The binder studied here, an antibody Fv, covers a largely nonpolar surface on a regulatory protein from Streptosporangiales. One part of this surface is a proline-rich loop bearing an arginine, and the other is a patch of strands and loops lined with valine, leucine and isoleucine. All structures and effects on binding are predictions, not measurements, and they may be mistaken.

Target sequence: MRNIPVDLSALTFVCVSPPRPKLVNQETGEVKTDRNGQTVFTVGLSAADAMGRVDLLNVAVVGDQSVTIGEVVTPVGLVAFPWEAVLGGEKRWGVAYRADRIAPVSAVAPPPASASSGSSDSSAAAGVA

Starting design: VH: QVQLQQSGADLVRPGASVKLSCTASGFTFTSYEIHWVKQRPEQGLEWIGRIYPYNGNTKYAPKFQDKATLTADTSSNTAYLQLSSLTSEDTAVYYCGRDDLFASWGQGTTLTVSS VL: DIVMTQSQKLMSTSVGDRVSITCKASQIILHIVAWYQQKPGQSPKPLIYLASIRHTGVPDRFTGSGSGTDFTLTINNVQSDDLADYFCLQFSPNPNTFGAGTKLELK

This is the structural model for those sequences.
């Protein structure tokens, strides 16, 4: 399946798990590495839209990420790829997610409003007297 | 099966220190934060802090910054809560839990601080 | 610190009823809210996380809803086994804070 870029502009992401080493084998504890030998991590994110609908994403990312549960984050380069398989004789399908990094943002930052309503440099709206 | 086994009830004197333990089984200890919570009947549940055994990083609620110290021993899959300069206000049940919004809780340790 | 207020400390109900337990945050928070059930002498049992998602094994009659400052746990078709204390947790921002609890008892 193709990589589908995810439009982040209308979503708020919150870290809901620490970065966990992605396991290739649960029994042995073997961790997944990329082609450069770096550990692949899974970070749990909640994604909320303006209507309050919430989705839970498990996002794969290479290398250590310094994020903690409860931080508002941006999953830089977030890509979705749908998958389909037959597991245990039953058809299954889902969506996997990957990002280049998980970047913290300021908590309580106002939403990036397109309400800047004009392309004019805001000449310091300070012209308001 | 996920288990968080906590140390048994303890009775200690004011001014002492105590170290409570939380031993994990049924999951990869280094992959999950261990969180600690204090419960008193009149004051309810209070979050103390958490430790991530993967890297040893800790975070504390401001109220507990000078009271609590969190450590982890990855060789024994055990997280520890050390409480210092004990007073009667430290008498409580203490729980450990996992970072999956406390989907797994330990059974609790009752600490009594009395002369 | 965010204060999570459960205004009703005690609610009386009957088997088969629908009960709504509320939790109000002192300011607008993210949906990172969980609900727990606790019976005397036991550790808390998780019910709901991320405001609206049921934990594995939790019956469908438990539902969570809400956003902003107002969060609700609804129990449909109350059973005698549901008589317990219920409390909420907010997880963002730090420090994490709990509601004081609502005891559900049989009329």
């Amino acid at each position: 399946m193709r990589n589908i870029p995810v439009d982040l502009s209308a979503l708020t992401f919150v870290c809901v798990s620490p970065p966990r080493p992605k396991l290739v084998n649960q029994e042995t504890g073997e961790v997944k590495t990329d082609r450069n030998g770096q550990t692949v991590f899974t970070v749990g994110l909640s994604a909320a839209d303006a209507m309050g609908r919430v989705d839970l994403l498990n996002v794969a990312v290479v290398g250590d990420q310094s994020v903690t549960i409860g931080e508002v984050v941006t999953p830089v380069g977030l890509v979705a790829f749908p998958w389909e398989a037959v597991l245990g004789g039953e058809k299954r399908w889902g969506v996997a997610y990957r990002a280049d990094r998980i970047a913290p943002v300021s908590a309580v930052a106002p939403p990036p409003a397109s309400a800047s309503s004009g392309s004019s440099d805001s000449s310091a709206a300070a012209g308001v007297a | 099966q996920v288990q968080l086994q906590q140390s048994g009830a303890d009775l200690v004197r004011p001014g002492a220190s105590v170290k409570l333990s939380c031993t994990a089984s049924g999951f990869t200890f280094t992959s999950y934060e261990i969180h600690w919570v204090k419960q008193r009947p009149e004051q309810g549940l209070e979050w103390i802090g958490r430790i991530y055994p993967y890297n040893g990083n800790t975070k504390y609620a401001p109220k507990f910054q000078d009271k609590a110290t969190l450590t982890a021993d990855t060789s024994s899959n055990t997280a520890y809560l050390q409480l210092s300069s004990l007073t009667s206000e430290d008498t409580a049940v203490y729980y450990c839990g996992r970072d999956d919004l406390f989907a797994s809780w330990g059974q609790g340790t009752t600490l009594t601080v009395s002369s | 610190d965010i204060v999570m207020t459960q205004s009703q400390k005690l609610m009386s109900t009957s088997v088969g009823d629908r009960v709504s337990i509320t939790c109000k945050a002192s300011q607008i928070i993210l949906h990172i809210v969980a609900w727990y059930q606790q019976k005397p002498g036991q550790s808390p049992k998780p019910l709901i996380y991320l405001a609206s998602i049921r934990h594995t094994g939790v019956p469908d009659r438990f539902t969570g809803s809400g956003s902003g400052t107002d969060f609700t746990l609804t129990i449909n078709n109350v059973q005698s086994d549901d008589l317990a204390d219920y409390f909420c947790l907010q997880f963002s921002p730090n420090p994490n804070t709990f509601g004081a609890g609502t005891k559900l008892e049989l009329k």

Residues are numbered sequentially along each chain, not by an antibody convention. Binder residues are marked heavy or light.

At the start, the heavy chain holds the target's loop from Pro18 to Pro21, where heavy Asp99 forms a salt bridge with Arg20. The light chain lies over target Val14, Ser46, Val54, Ile69 and Gly70. Each step mutates the incumbent, the best design so far, and is compared with it.

## Step 1: heavy Y54N and light F91Y

Together, heavy Y54N and light F91Y score below the incumbent. Heavy Tyr54, in CDR-H2, rests on target Pro21 and Phe41 and hydrogen-bonds to Asp64, while light Phe91, in CDR-L3, lies against target Ile69. The variant cannot be placed reliably. Asparagine gives up a ring and tyrosine brings a hydroxyl to a nonpolar contact, so either could be responsible.

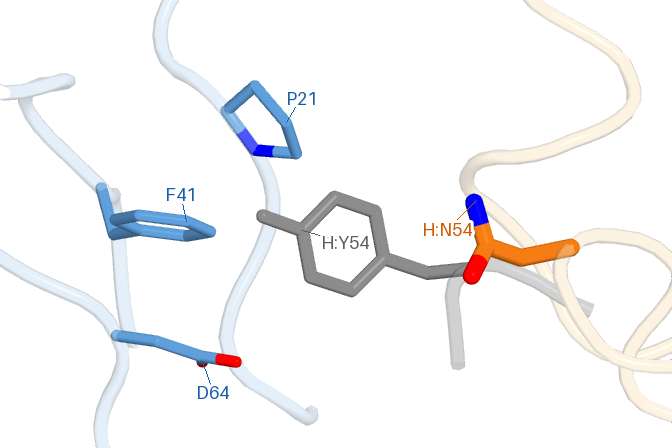
Heavy Y54N near target Pro21, Phe41 and Asp64, with the old side chain in gray, the new one in orange and target residues in blue. The close-ups each come from a single predicted structure, whose polar contacts are dashed; the text follows the consensus of the predictions, so the two can differ.

## Step 2: heavy Y32Q and light F91W

Combining heavy Y32Q with light F91W is predicted to be strongly deleterious. Heavy Tyr32, in CDR-H1, lies against target Arg20, and aromatic rings make good partners for arginine's flat, charged end. Glutamine has no ring, and tryptophan may crowd target Ile69. With no dependable model of the complex, the two effects remain inseparable.

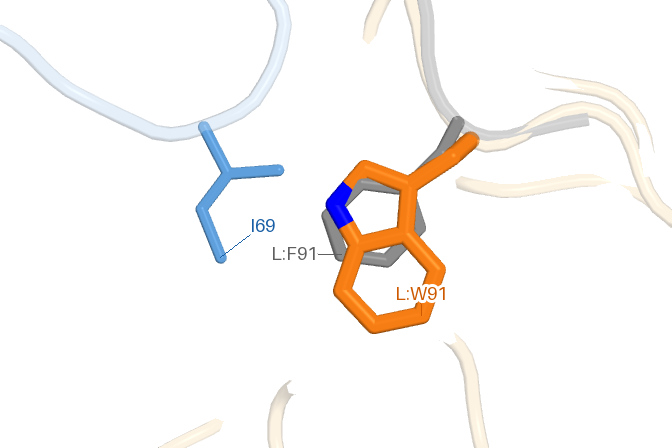
Light F91W beside target Ile69.

## Step 3: heavy Y52N

Heavy Y52N is predicted to weaken binding greatly. In CDR-H2, heavy Tyr52 both covers target Pro18 and hydrogen-bonds to the backbone of Pro19. The variant's position on the target is uncertain. Asparagine can also hydrogen-bond, but it probably lacks the reach and the flat face needed to do both jobs.

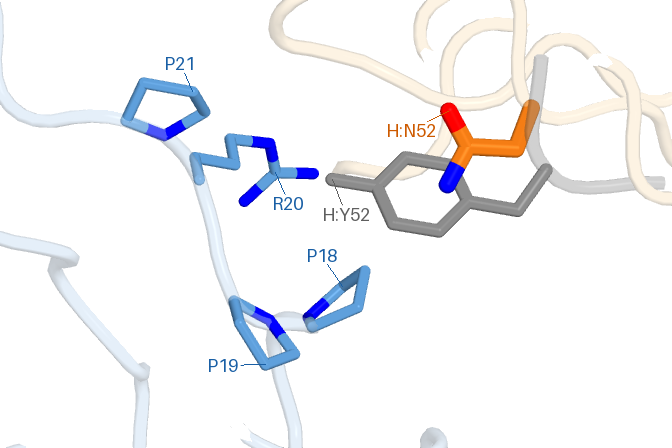
Heavy Y52N beside target Pro18, Pro19, Arg20 and Pro21.

## Step 4: heavy T28R

The mutation heavy T28R is predicted to be neutral. Heavy Thr28, in CDR-H1, only grazes target Leu23, whereas the longer arginine settles against it. The added contact may be too peripheral to repay the cost of ordering a flexible side chain. The starting design remains the incumbent.

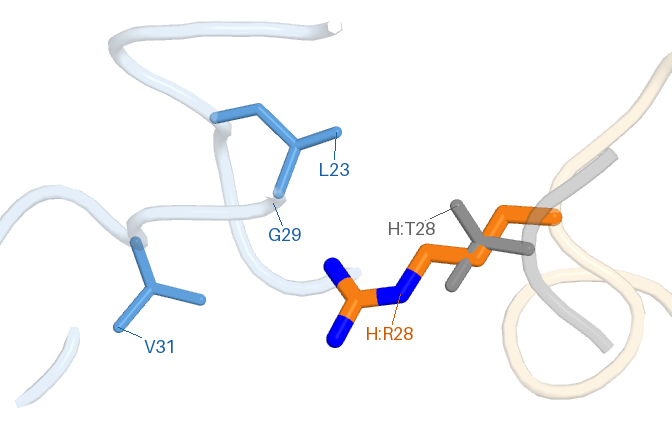
Heavy T28R near target Leu23, Gly29 and Val31.

## Step 5: heavy Y32D

With heavy Y32D, the design scores far below the incumbent. An acid might seem a natural partner for target Arg20, yet no convincing binding arrangement emerges. Heavy Asp99 already supplies that charge, and the ring of heavy Tyr32 is presumably worth more than a second carboxylate.

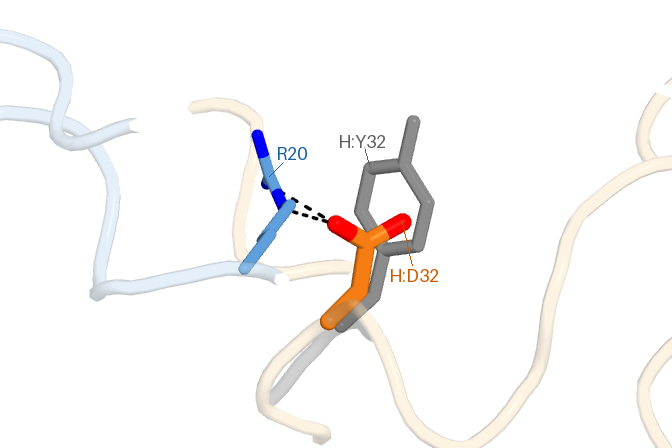
Heavy Y32D beside target Arg20.

## Step 6: light I32Y and light S92R

Light I32Y and light S92R are jointly predicted to weaken binding severely. Light Ile32, in CDR-L1, meets target Val14, and light Ser92, in CDR-L3, sits against target Gly70 and hydrogen-bonds to its backbone. Both replacements are much larger and may not fit so close an approach. The complex is too uncertain to show which matters.

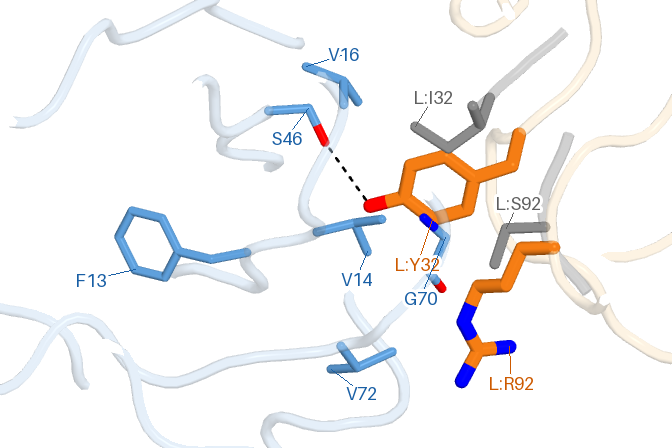
Light I32Y and light S92R among target Phe13, Val14, Val16, Ser46, Gly70 and Val72.

## Step 7: heavy Y32W and heavy Y54G

The pair heavy Y32W and heavy Y54G scores far below the incumbent. Tryptophan keeps a ring available for target Arg20, though a bulkier one, while glycine removes the side chain that meets target Pro21, Phe41 and Asp64. No trustworthy placement results, and whether tryptophan alone would be tolerated stays open.

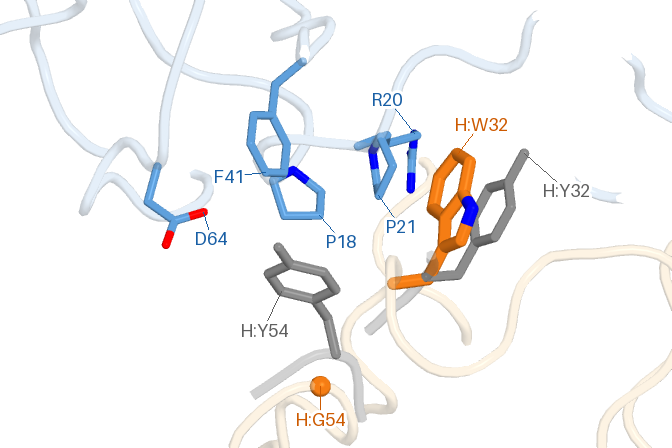
Heavy Y54G and heavy Y32W, laid onto the earlier design's pose, with target Pro18, Arg20, Pro21, Phe41 and Asp64.

## Step 8: heavy S31L and light I29V

Heavy S31L with light I29V is predicted to be beneficial. Heavy Ser31, in CDR-H1, hydrogen-bonds to target Arg20 through its backbone. Leucine keeps that bond and adds nonpolar contact with target Pro21 and Leu23. Light residue 29, in CDR-L1, has no lasting contact with the target in either form, though neighbouring light Leu30 loses touch with target Val14. The leucine is the likelier source of the gain, but it is not tested alone. Both mutations enter the incumbent.

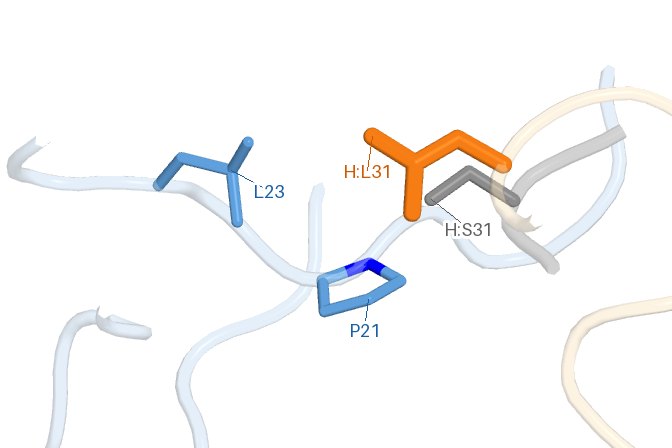
Heavy S31L beside target Pro21 and Leu23.

## Step 9: light I32L

Light I32L is predicted to strengthen binding. Like the isoleucine, light Leu32 contacts target Val14, but it also reaches Gly70. The two side chains are equal in size and similarly nonpolar, so the advantage probably lies in shape, with leucine branching farther from the backbone. This variant becomes the incumbent.

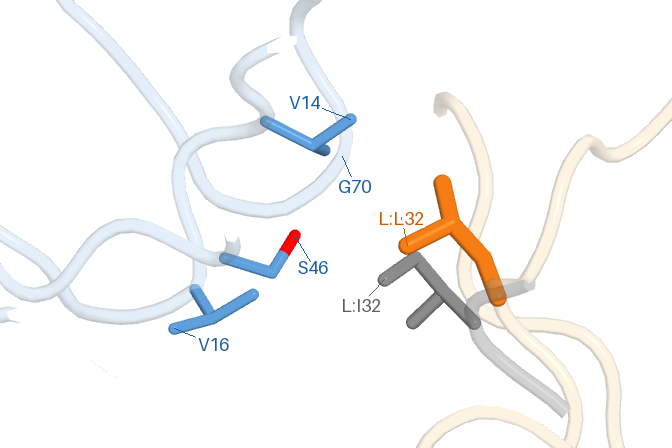
Light I32L among target Val14, Val16, Ser46 and Gly70.

## Step 10: heavy L31H and heavy Y32D

Introducing heavy L31H and heavy Y32D is predicted to be highly deleterious. The pair replaces the leucine on target Pro21 and Leu23 with a more polar residue and removes the ring beside Arg20, leaving no reliable model of the complex. Since heavy Y32D alone carries a large penalty in step 5, little can be concluded about histidine.

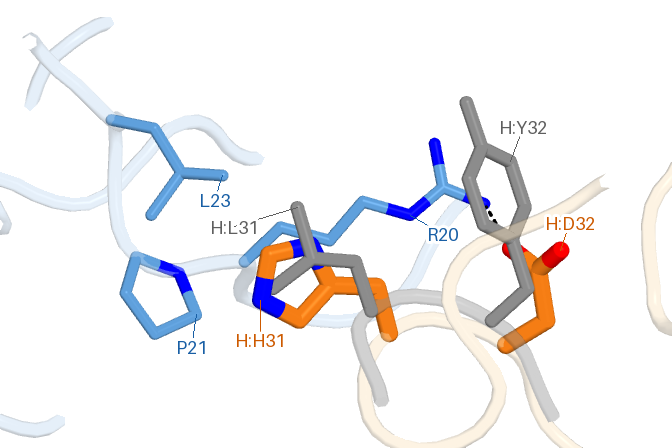
Heavy L31H and heavy Y32D near target Arg20, Pro21 and Leu23.

## Step 11: light F91P

The light F91P variant scores below the incumbent. Proline does not maintain the phenylalanine's contact with target Ile69, and the binder shifts. Light Leu30 picks up target Val14 and Val72, while light Tyr49, in the framework, leaves target Leu56. The ring on Ile69 may help set the light chain's position, although proline could also distort CDR-L3.

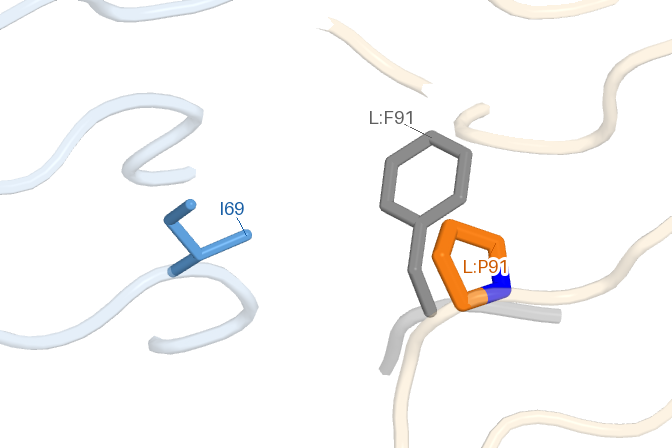
Light F91P beside target Ile69.

## Step 12: heavy Y32K

For heavy Y32K, the prediction is a large weakening of binding. Lysine puts a positive charge close to target Arg20, where the tyrosine ring lay. Heavy Leu31 loses its backbone hydrogen bond to Arg20, and heavy Asp99 loses both its salt bridge and its contact with target Ile69. Repulsion probably compounds the loss of the ring.

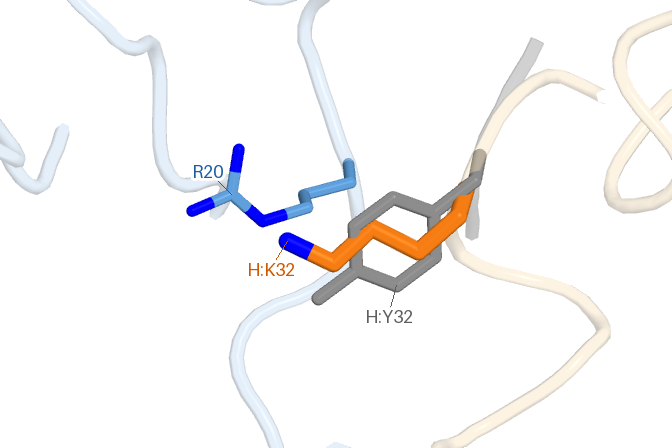
Heavy Y32K beside target Arg20.

## Step 13: heavy Y32P

Heavy Y32P scores far below the incumbent. Proline hardly reaches target Arg20, and a new contact between light Leu50 and target Val16 does not compensate. Acidic, basic and now uncharged replacements each incur a large penalty alone, which suggests that the common cause is the missing tyrosine ring.

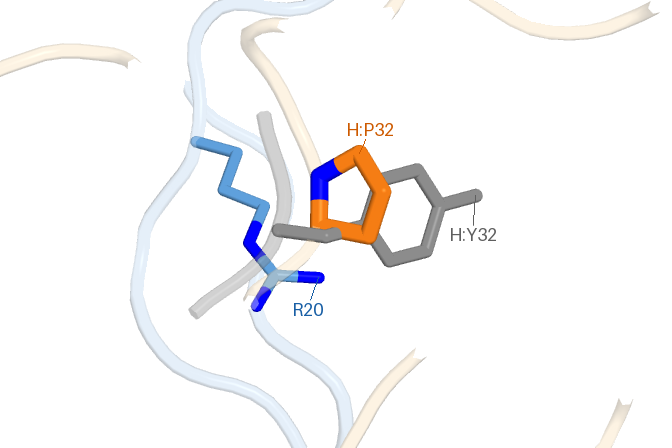
Heavy Y32P beside target Arg20.

## Step 14: heavy L31Y

A strongly deleterious effect is predicted for heavy L31Y. Tyrosine retains the backbone hydrogen bond and the contacts with target Pro21 and Leu23, and it also presses against Arg20. These contacts do not explain the result. The binder does shift, however, so the ring may be accommodated only at the expense of the overall fit.

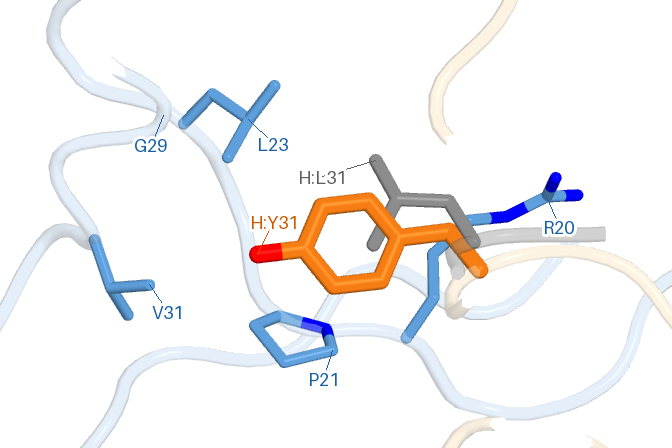
Heavy L31Y among target Arg20, Pro21, Leu23, Gly29 and Val31.

## Step 15: heavy L31Y and light I53V

Paired with light I53V, heavy L31Y scores far below the incumbent. Here heavy Tyr31 touches target Arg20 and Pro21, without the leucine's backbone bond or its contact with Leu23. In CDR-L2, light Val53 only brushes target Val54, which the isoleucine meets fully. Heavy Tyr32 and heavy Asp99 both lose hold of Arg20, heavy Glu33 moves from target Pro18 to Ile69, and light His31 gains target Ala48. Given step 14, the tyrosine could account for the decline, and the valine's share is unknown.

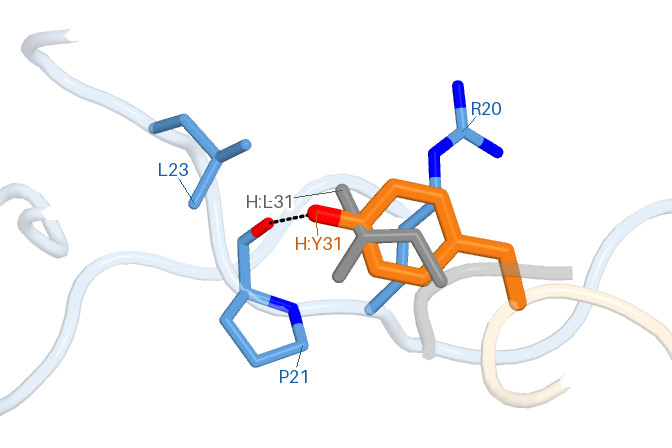
Heavy L31Y near target Arg20, Pro21 and Leu23.

## Step 16: heavy L31G and light P95S

The combination of heavy L31G and light P95S is predicted to weaken binding substantially. Glycine preserves the backbone bond to target Arg20 but has nothing to offer Pro21 and Leu23. Light residue 95, in CDR-L3, makes no persistent target contact before or after, though light Pro93 now meets target Glu71. The lost leucine is a plausible cause, but greater flexibility in either loop may contribute.

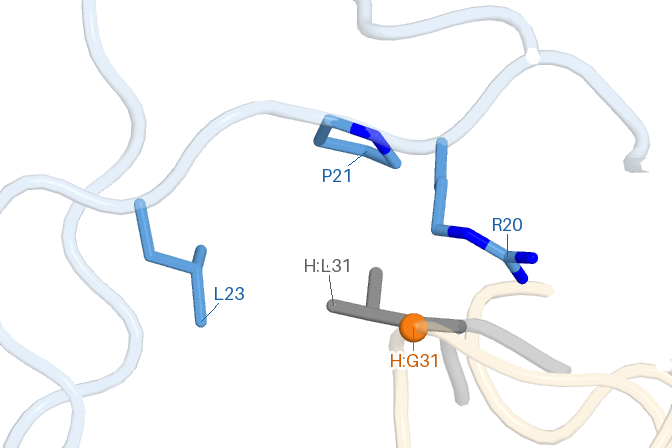
Heavy L31G near target Arg20, Pro21 and Leu23.

## The resulting design and its target

The best design is that of step 9, carrying heavy S31L, light I29V and light I32L. It scores far above the start, and its interface is predicted with moderate confidence.

Final design: VH: QVQLQQSGADLVRPGASVKLSCTASGFTFTLYEIHWVKQRPEQGLEWIGRIYPYNGNTKYAPKFQDKATLTADTSSNTAYLQLSSLTSEDTAVYYCGRDDLFASWGQGTTLTVSS VL: DIVMTQSQKLMSTSVGDRVSITCKASQIVLHLVAWYQQKPGQSPKPLIYLASIRHTGVPDRFTGSGSGTDFTLTINNVQSDDLADYFCLQFSPNPNTFGAGTKLELK

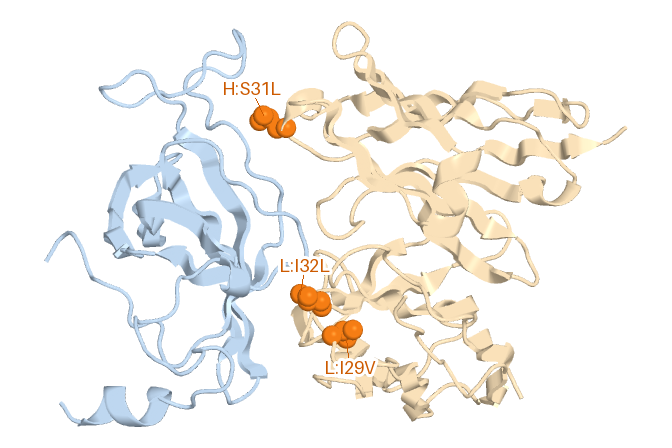
The final complex, with the target in pale blue, the binder in pale orange and side chains that differ from the start as orange spheres.

On the target's proline-rich loop, the predictions favor aromatic rings backed by a few polar bonds. Arg20 is best served by the ring of heavy Tyr32, the charge of heavy Asp99 and the backbone of heavy residue 31. Heavy Tyr52 covers target Pro18 and bonds to Pro19, and heavy Tyr54 covers Pro21 and Phe41, though its importance is never isolated. A medium-sized aliphatic side chain, leucine, appears to suit heavy position 31, against target Pro21 and Leu23.

On the neighbouring patch, they favor closely fitted nonpolar groups: light Leu32 on target Val14 and Gly70, and light Phe91 on Ile69. Light Tyr49, Leu50 and Ile53 together cover target Val54 and Leu56, and light His31 adds a hydrogen bond to Ser46.

The predictions argue against giving up the ring at heavy 32, heavy 52 or light 91, placing a positive charge beside target Arg20, putting tyrosine at heavy 31, and enlarging light 32 and 92 together. Extra contact alone is a poor guide, and the changes favored here are modest ones that extend nonpolar contact while leaving the hold on Arg20 intact.